The binder studied here, a nanobody, covers a patch of avian phospholipase A2 formed by two helices, a short strand, a neighbouring loop and the end of the chain. Nothing was measured in a laboratory: all structures and all effects on binding are computed predictions.

Target sequence: MRNLLLAVLLACGNVLQLERMIRAATGRSALLSYSWYGCFCGIGGSGTPVDATDRCCQAHDCCYRRLREGGCSPLITPYRFSSSHGHSACSEYGPGSGSSTGPAPTCLCDTAVASCFASALRSYNNSYRFYLKLKCQGSKLQC

Starting nanobody: EVQLVESGGGVVQPGGSLRLSCVASRILSDYSLMAWYRQTPGNQRDWLATIISGDNINYADSVKGRFTVSRDNAKNTVYLQMNSLRPEDTALYYCRDVTGDYWGQGTLVTVSS

Folding the sequences together gives this model.
């Protein structure tokens, strides 16, 4: 049974770029700190988010779902971004922008979750880091 | 299918301000990735700003500090506040639902002395 790498690799995104962005914003490894956190961090999700960090994951899952529903393949072509003092900015010219200029949509979803995690760091709870998903009763992801 | 309607365009002198609105035909949420673009004749549409949530907003360098994006999900509306307008801001302004790749019809902004 696959577990850790599949949780990260099944996200609609460039895993390496997302990891770098979260590390820049939080100082933490996304793989170790956020891959099983709460009810919504990692693959899938259901129920009610356990805290602010988990709500960040719910929002990111919804952002990616919306891109997939729009026919986006956000996920094979890396996007470019820069980081300064924990804040990341997407290149104005990136993959997935379509016929118009502007940042790649996947990059925008990823900056949102990275910023959200950073804002929620003070309430990050290690009790939720490896959360038992059996406790996550309720509806699947609602966006 | 999503329909987007921009409004608020008009004629304004340099240094002036305008507020554009974009009303969506479906319920917007903090998961709806919305953006503003503009287009001048003979050119492609240029990205101006994108908003995912109230605290996650990105601006093009050309408008940073002058333009502000906001949203009101209860009204299904995204706003573009444009301050310190310049003649080069004259364009047709579009609202876009990036996640579904839907575009509005545009609203014209003219900045002229």
């Amino acid at each position: 049974m696959r577990n850790l790498l599949l949780a990260v690799l099944l996200a609609c995104g460039n895993v390496l770029q997302l990891e770098r962005m979260i590390r820049a914003a939080t100082g933490r490894s996304a793989l170790l700190s956020y891959s099983w956190y709460g009810c919504f961090c990692g693959i899938g999700g259901s129920g009610t988010p356990v805290d602010a960090t988990d709500r960040c994951c719910q929002a990111h899952d919804c952002c990616y779902r919306r891109l997939r529903e729009g026919g986006c393949s956000p996920l094979i072509t890396p996007y470019r971004f820069s980081s300064s003092h924990g804040h990341s900015a997407c290149s104005e010219y990136g993959p997935g922008s379509g016929s118009s200029t502007g940042p790649a949509p996947t990059c925008l979803c990823d900056t949102a979750v990275a910023s959200c995690f950073a804002s929620a760091l003070r309430s990050y709870n290690n009790s939720y880091r490896f959360y038992l998903k059996l406790k996550c009763q309720g509806s699947k992801l609602q966006c | 299918e999503v329909q987007l309607v921009e409004s608020g365009g008009g004629v304004v002198q340099p240094g002036g301000s305008l507020r554009l609105s974009c009303v969506a035909s479906r319920i917007l949420s903090d998961y709806s990735l919305m953006a503003w673009y503009r287009q001048t004749p003979g050119n492609q549409r240029d990205w101006l700003a994108t908003i995912i949530s109230g605290d996650n907003i990105n601006y093009a360098d050309s408008v940073k500090g002058r333009f502000t994006v906001s949203r009101d999900n209860a009204k299904n509306t995204v706003y573009l506040q444009m301050n310190s307008l310049r003649p080069e801001d004259t364009a047709l302004y579009y609202c876009r639902d990036v996640t579904g790749d839907y575009w509005g019809q545009g609203t014209l902004v003219t900045v002229s002395s």

Residues are numbered sequentially along each chain, not by an antibody scheme. Substitutions are always in the binder, and each trial is compared with the baseline, the best design so far.

## Trial 1: positions 56 and 97

Q: What do N56I in CDR2 and D97E in CDR3 do to the starting design?

A: They are predicted to impair binding, so the baseline stays. Ile56 keeps Asn56's contact with target Ala112 and adds Cys116, but the longer Glu97 loses Asp97's salt bridge to target Arg66. The pose also shifts, and binder Ile52 leaves target Leu108, making the cause hard to assign.

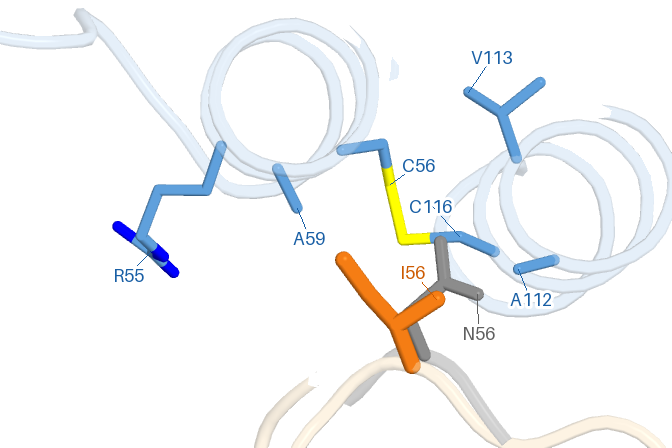
N56I near target Ala112 and Cys116, with the old binder laid onto the new pose; close-ups show old side chains in gray, new ones in orange and target residues in blue. Only one of the repeated predictions is pictured each time, with dashes for its possible hydrogen bonds; the discussion ignores those that don't recur across predictions.

## Trial 2: positions 33 and 99

Q: How does the design fare with L33I in CDR1 and T99Q in CDR3?

A: The predicted effect is positive, and both enter the baseline. Leu33 rested against target Leu108, while Ile33 also meets Cys63 and Pro105. Gln99 keeps Thr99's hydrogen bond to target Arg66, adds one to the Cys63 backbone and lies against Leu67. Its longer reach plausibly helps, though the pair shares the credit.

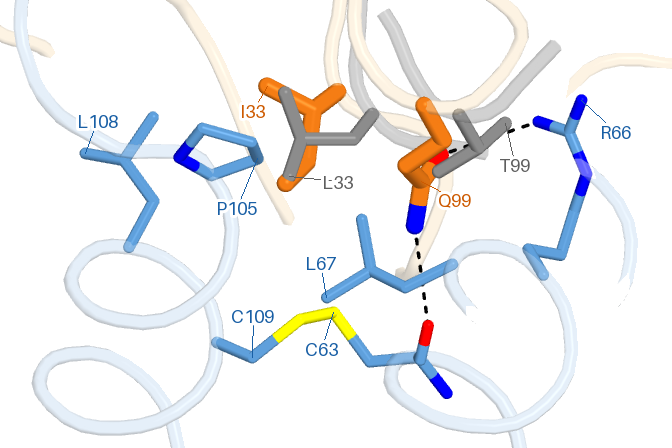
L33I and T99Q with target Cys63, Arg66, Leu67, Pro105 and Leu108.

## Trial 3: positions 32 and 97

Q: What follows from S32D in CDR1 together with D97E?

A: Predicted binding is essentially unchanged, and neither is kept. Ser32 only grazed target Arg66, whereas Asp32 forms a salt bridge with it. Glu97 again gives up Asp97's bridge, so one charge pair may simply replace another.

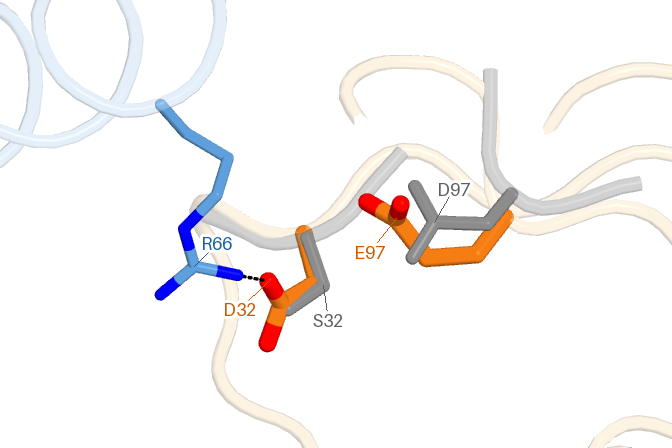
S32D and D97E around target Arg66.

## Trial 4: positions 55 and 99

Q: What happens with D55S in CDR2 and Q99T?

A: The pair is expected to reduce affinity and is dropped. Position 55 makes no lasting contact either way. Thr99 still holds target Arg66 and Leu67 but lacks Gln99's hydrogen bond to the Cys63 backbone, and binder Tyr31 loses its contact with that cysteine. The shorter residue at 99 is the likelier cause.

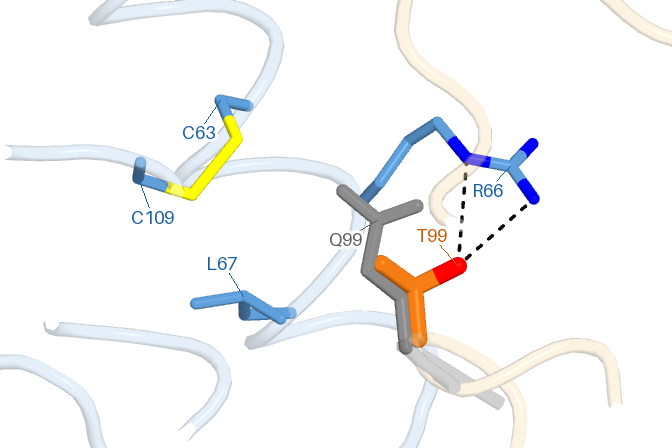
Q99T beside target Cys63, Arg66 and Leu67.

## Trial 5: positions 31 and 58

Q: How do Y31F in CDR1 and N58K in CDR2 compare with the baseline?

A: Their predicted effect is negative, and the baseline stands. Phe31 still lies against target Cys62 and Cys143 and trades Cys63 for Ala59, but without a hydroxyl it loses Tyr31's hydrogen bond to the Cys143 backbone. Asn58 brushed target Leu108, while Lys58 finds no steady partner. Either substitution could be responsible.

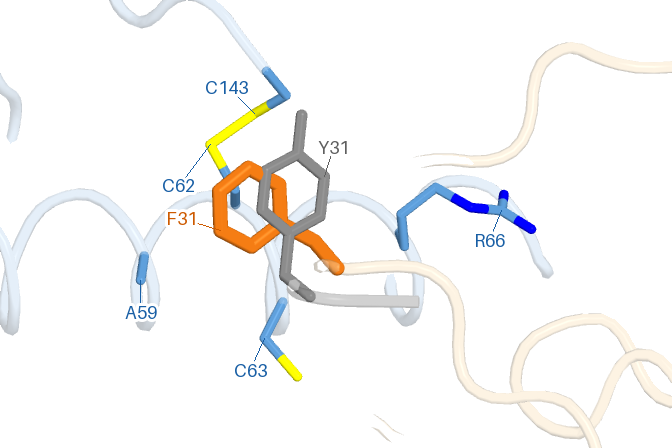
Y31F among target Ala59, Cys62, Cys63 and Cys143.

## Trial 6: positions 53 and 58

Q: What comes of S53K and N58L, both in CDR2?

A: The predicted effect is neutral, so neither is retained. Lys53, like serine, hardly reaches target Ala112. The nonpolar Leu58 finds target Cys90 and Pro103, which Asn58 did not. That gain may be offset as binder Ile33 leaves target Cys63 and binder Trp47 loses its backbone hydrogen bond to target Thr101.

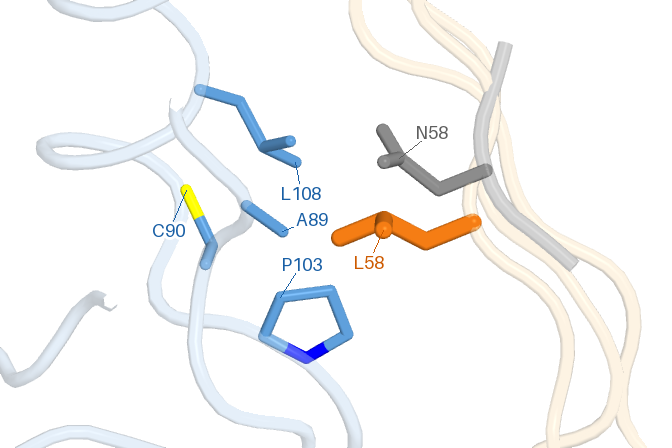
N58L with target Cys90, Pro103 and Leu108.

## Trial 7: positions 58 and 99

Q: What is the result of pairing N58D with Q99S?

A: This is predicted to impair binding severely and is discarded. Asp58 loses even asparagine's faint contact with target Leu108. Ser99 still touches target Arg66 but loses Leu67 and Gln99's hydrogen bonds to Arg66 and Cys63. Serine seems too short for this site, although the new charge at 58 may contribute.

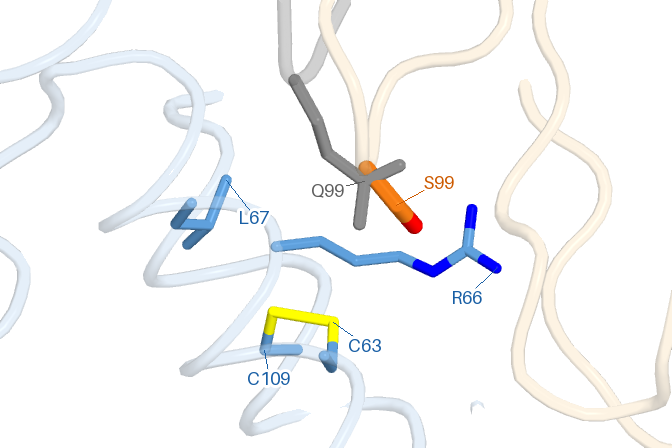
Q99S near target Cys63, Arg66 and Leu67.

## Trial 8: positions 33 and 50

Q: What do I33V in CDR1 and T50D in CDR2 bring?

A: Affinity is expected to stay about the same, and the baseline is unchanged. The smaller Val33 keeps target Leu108 but loses Cys63 and Pro105. Asp50 sits against Leu108 as threonine did. A new hydrogen bond from binder Arg96 to target Ser100 might compensate for the thinner packing.

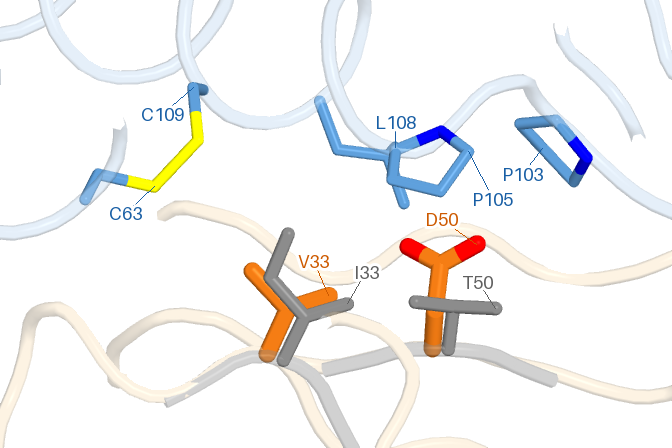
I33V and T50D with target Cys63, Pro105 and Leu108.

## Trial 9: positions 26 and 31

Q: How does the design respond to R26Q and Y31K in CDR1?

A: The predicted effect is negative, so both are dropped. Gln26 removes a positive charge from beside target Arg66, along with Arg26's contact there. Lys31 only skims that arginine and abandons Tyr31's hold on target Cys62, Cys63 and Cys143. A flexible, charged chain probably cannot cover these cysteines as a ring does.

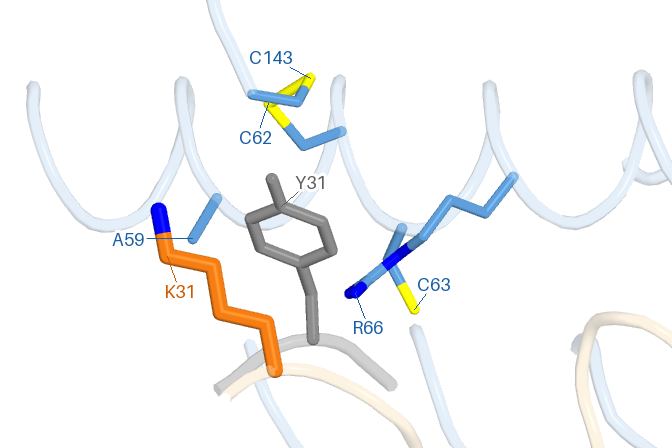
Y31K with target Cys62, Cys63, Arg66 and Cys143.

## Trial 10: positions 56 and 99

Q: What happens when N56L in CDR2 accompanies Q99T?

A: The combination is predicted to impair binding and is not kept. Leu56 exchanges Asn56's hydrogen bond to target Thr111 for packing against Thr111 and Ala112. Thr99 again misses the target's Cys63 backbone, and binder Ile33 comes off target Pro105. The resemblance to trial 4 points toward position 99.

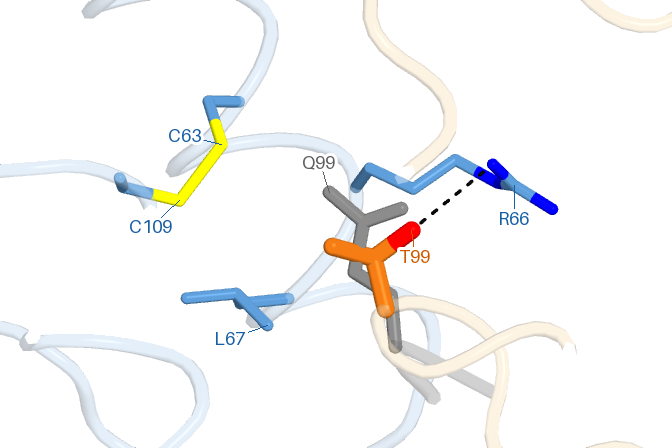
Q99T next to target Cys63, Arg66 and Leu67.

## Trial 11: positions 56 and 58

Q: What is the effect of N56I with N58H in CDR2?

A: They are expected to enhance affinity and join the baseline. Ile56 replaces the hydrogen bond to target Thr111 with packing against Thr111 and Ala112. Where Asn58 only brushed target Leu108, His58 lies against Cys90 and Pro103 and hydrogen-bonds to the Cys90 backbone. A ring that can both pack and bond appears to suit this strand, though neither substitution is tested alone.

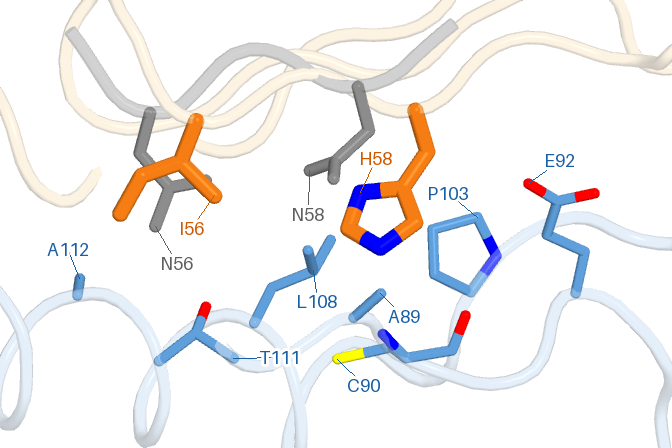
N56I and N58H with target Cys90, Pro103, Thr111 and Ala112.

## Trial 12: positions 56 and 99

Q: How do I56L and Q99T fare on this baseline?

A: Their predicted effect is strongly negative, and both are discarded. Leu56 keeps target Thr111 but moves from Ala112 to Ser115. Thr99 once more lacks the bond to the target's Cys63 backbone. Binder Tyr31, Ile33 and His58 also lose packing, which suggests a disturbance across the interface.

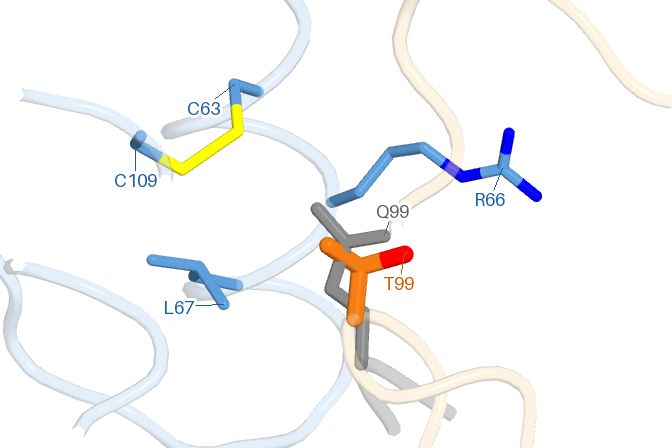
Q99T alongside target Cys63, Arg66 and Leu67.

## Trial 13: positions 52 and 56

Q: What do I52L and I56V do in CDR2?

A: They are expected to reduce affinity, leaving the baseline in place. Leu52 keeps isoleucine's contact with target Leu108 and adds Cys63. Val56 keeps target Ala112 but swaps Thr111 for Leu108. These modest changes do not clearly explain the result.

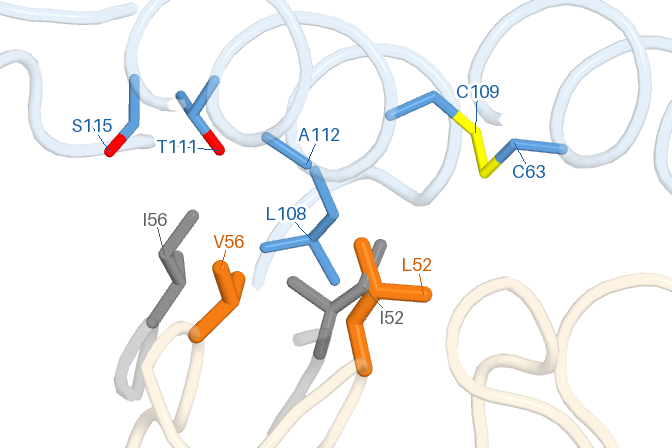
I52L and I56V with target Cys63, Leu108, Thr111 and Ala112.

## Trial 14: positions 52 and 58

Q: What follows from I52T and H58N in CDR2?

A: The pair is predicted to impair binding sharply and is dropped. Thr52 still meets target Leu108, with less nonpolar surface than isoleucine. Asn58 gives up His58's packing against target Cys90 and Pro103 and its bond to the Cys90 backbone. This supports a role for histidine without ruling out a cost at 52.

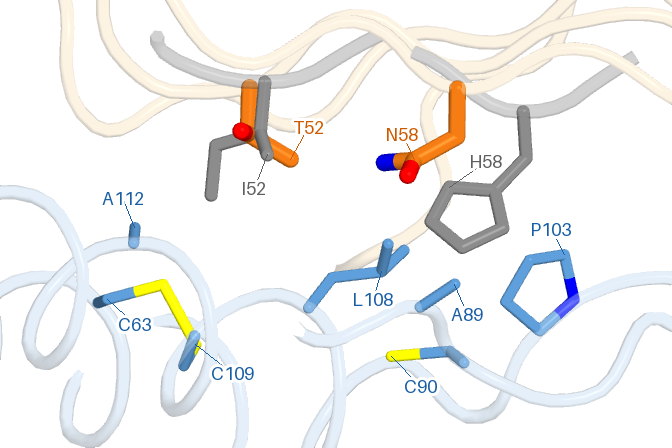
I52T and H58N with target Cys90, Pro103 and Leu108.

## Trial 15: positions 33 and 53

Q: How does I33V perform alongside S53Q in CDR2?

A: A large reduction in affinity is expected, so neither is kept. Ile33 packed against target Pro105 and Leu108, whereas Val33 only grazes Cys63 and Leu108. Position 53 stays marginal, moving from target Ala112 to Ala59. Valine was tolerated in trial 8, so its effect may depend on the surrounding residues.

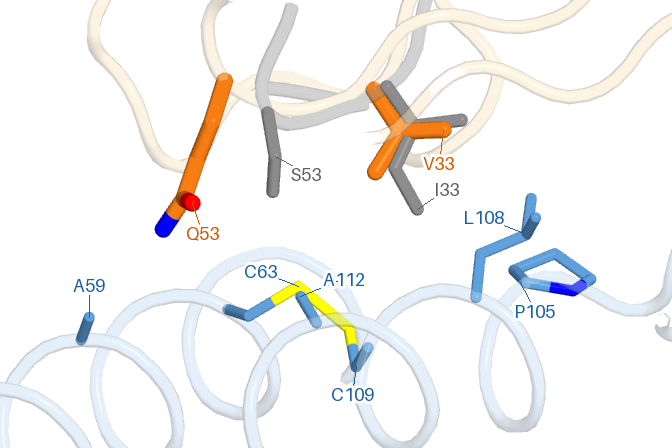
I33V and S53Q with target Ala59, Pro105, Leu108 and Ala112.

## Trial 16: positions 33 and 52

Q: What results from I33L in CDR1 and I52L in CDR2?

A: The predicted effect is heavily negative, and the baseline holds. Leu33 keeps target Pro105 and Leu108, but Leu52 leaves Leu108 for Cys63. Binder Gln99 also loses its bond to the target's Cys63 backbone. Leucine and isoleucine differ only in branching, so shape seems to matter here.

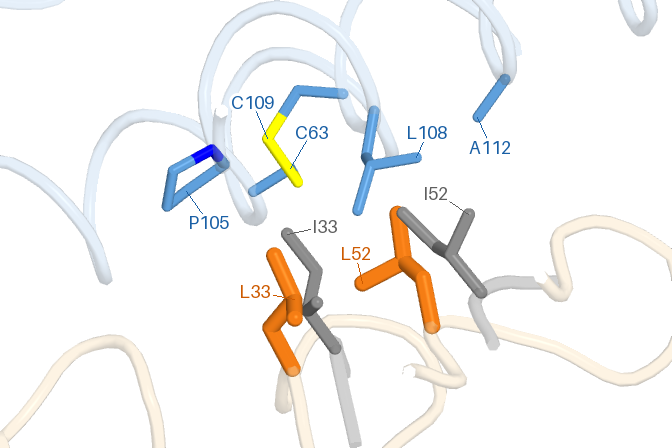
I33L and I52L with target Cys63, Pro105 and Leu108.

## Trial 17: positions 31 and 59

Q: What happens with Y31D in CDR1 and Y59R in CDR2?

A: They are predicted to impair binding greatly and are discarded. Asp31 keeps target Cys62 and Cys63 and forms a salt bridge with Arg66, but loses Cys143. Binder Asp97 meanwhile loses its own bridge, so the new one seems merely to replace it. Arg59 lacks Tyr59's slight contact with target Glu92, despite the opposite charges.

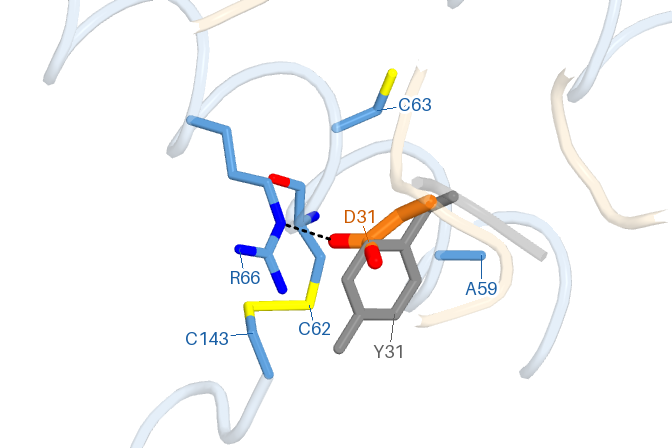
Y31D with target Cys62, Cys63, Arg66 and Cys143.

## Trial 18: positions 26 and 100

Q: What do R26Y in CDR1 and G100W in CDR3 bring?

A: They are predicted to improve binding and enter the baseline. Tyr26 only brushes target Arg66 but removes Arg26's like charge beside it. Gly100 scarcely reached that arginine, whereas Trp100 lies against it and target Glu69, and hydrogen-bonds to Glu69. Both the broad ring and the reduced repulsion may help.

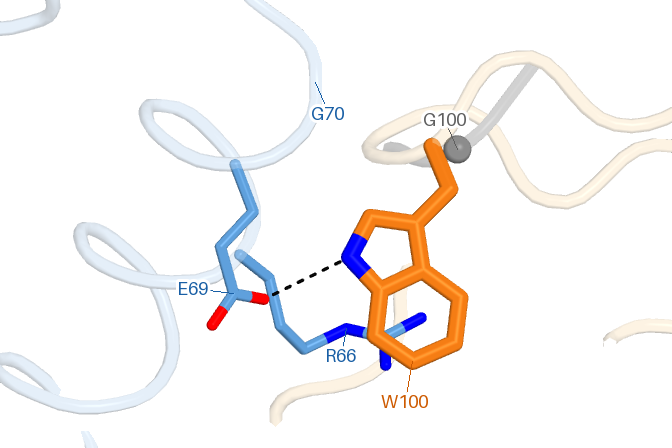
G100W with target Arg66, Glu69 and Gly70.

## What the target wants

The best design is that of trial 18, carrying R26Y, L33I, N56I, N58H, T99Q and G100W. It is predicted to bind far better than the start, and its interface is modelled with confidence.

Final nanobody: EVQLVESGGGVVQPGGSLRLSCVASYILSDYSIMAWYRQTPGNQRDWLATIISGDIIHYADSVKGRFTVSRDNAKNTVYLQMNSLRPEDTALYYCRDVQWDYWGQGTLVTVSS

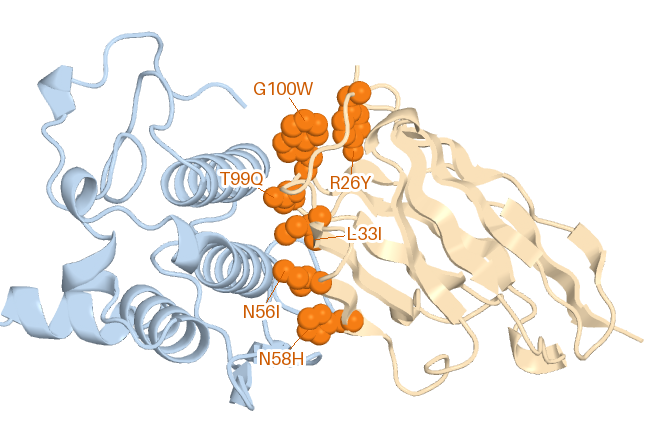
The final complex, with the target in pale blue, the binder in pale orange and side chains that differ from the start as orange spheres.

Around target Arg66, the predictions favor Asp97 for a salt bridge, Gln99 for hydrogen bonds to the arginine and the Cys63 backbone, and Trp100 for a broad ring that also reaches Glu69. Binder Tyr31 covers the adjoining target residues Ala59, Cys62, Cys63 and Cys143.

On the other helix, they favor branched nonpolar side chains: Ile33 and Ile52 around target Leu108, and Ile56 against target Thr111 and Ala112. Binder His58 packs and hydrogen-bonds at target Cys90, while framework Trp47, never varied, covers the target loop at Glu92 and Thr101 to Pro103.

The predictions argue against shortening Gln99, replacing Tyr31 (especially with a charged residue), putting a charge at 58, or treating leucine and isoleucine as interchangeable. Other acids near target Arg66 only take over Asp97's role in the designs tried. Because every substitution came with a partner, these preferences remain inferences.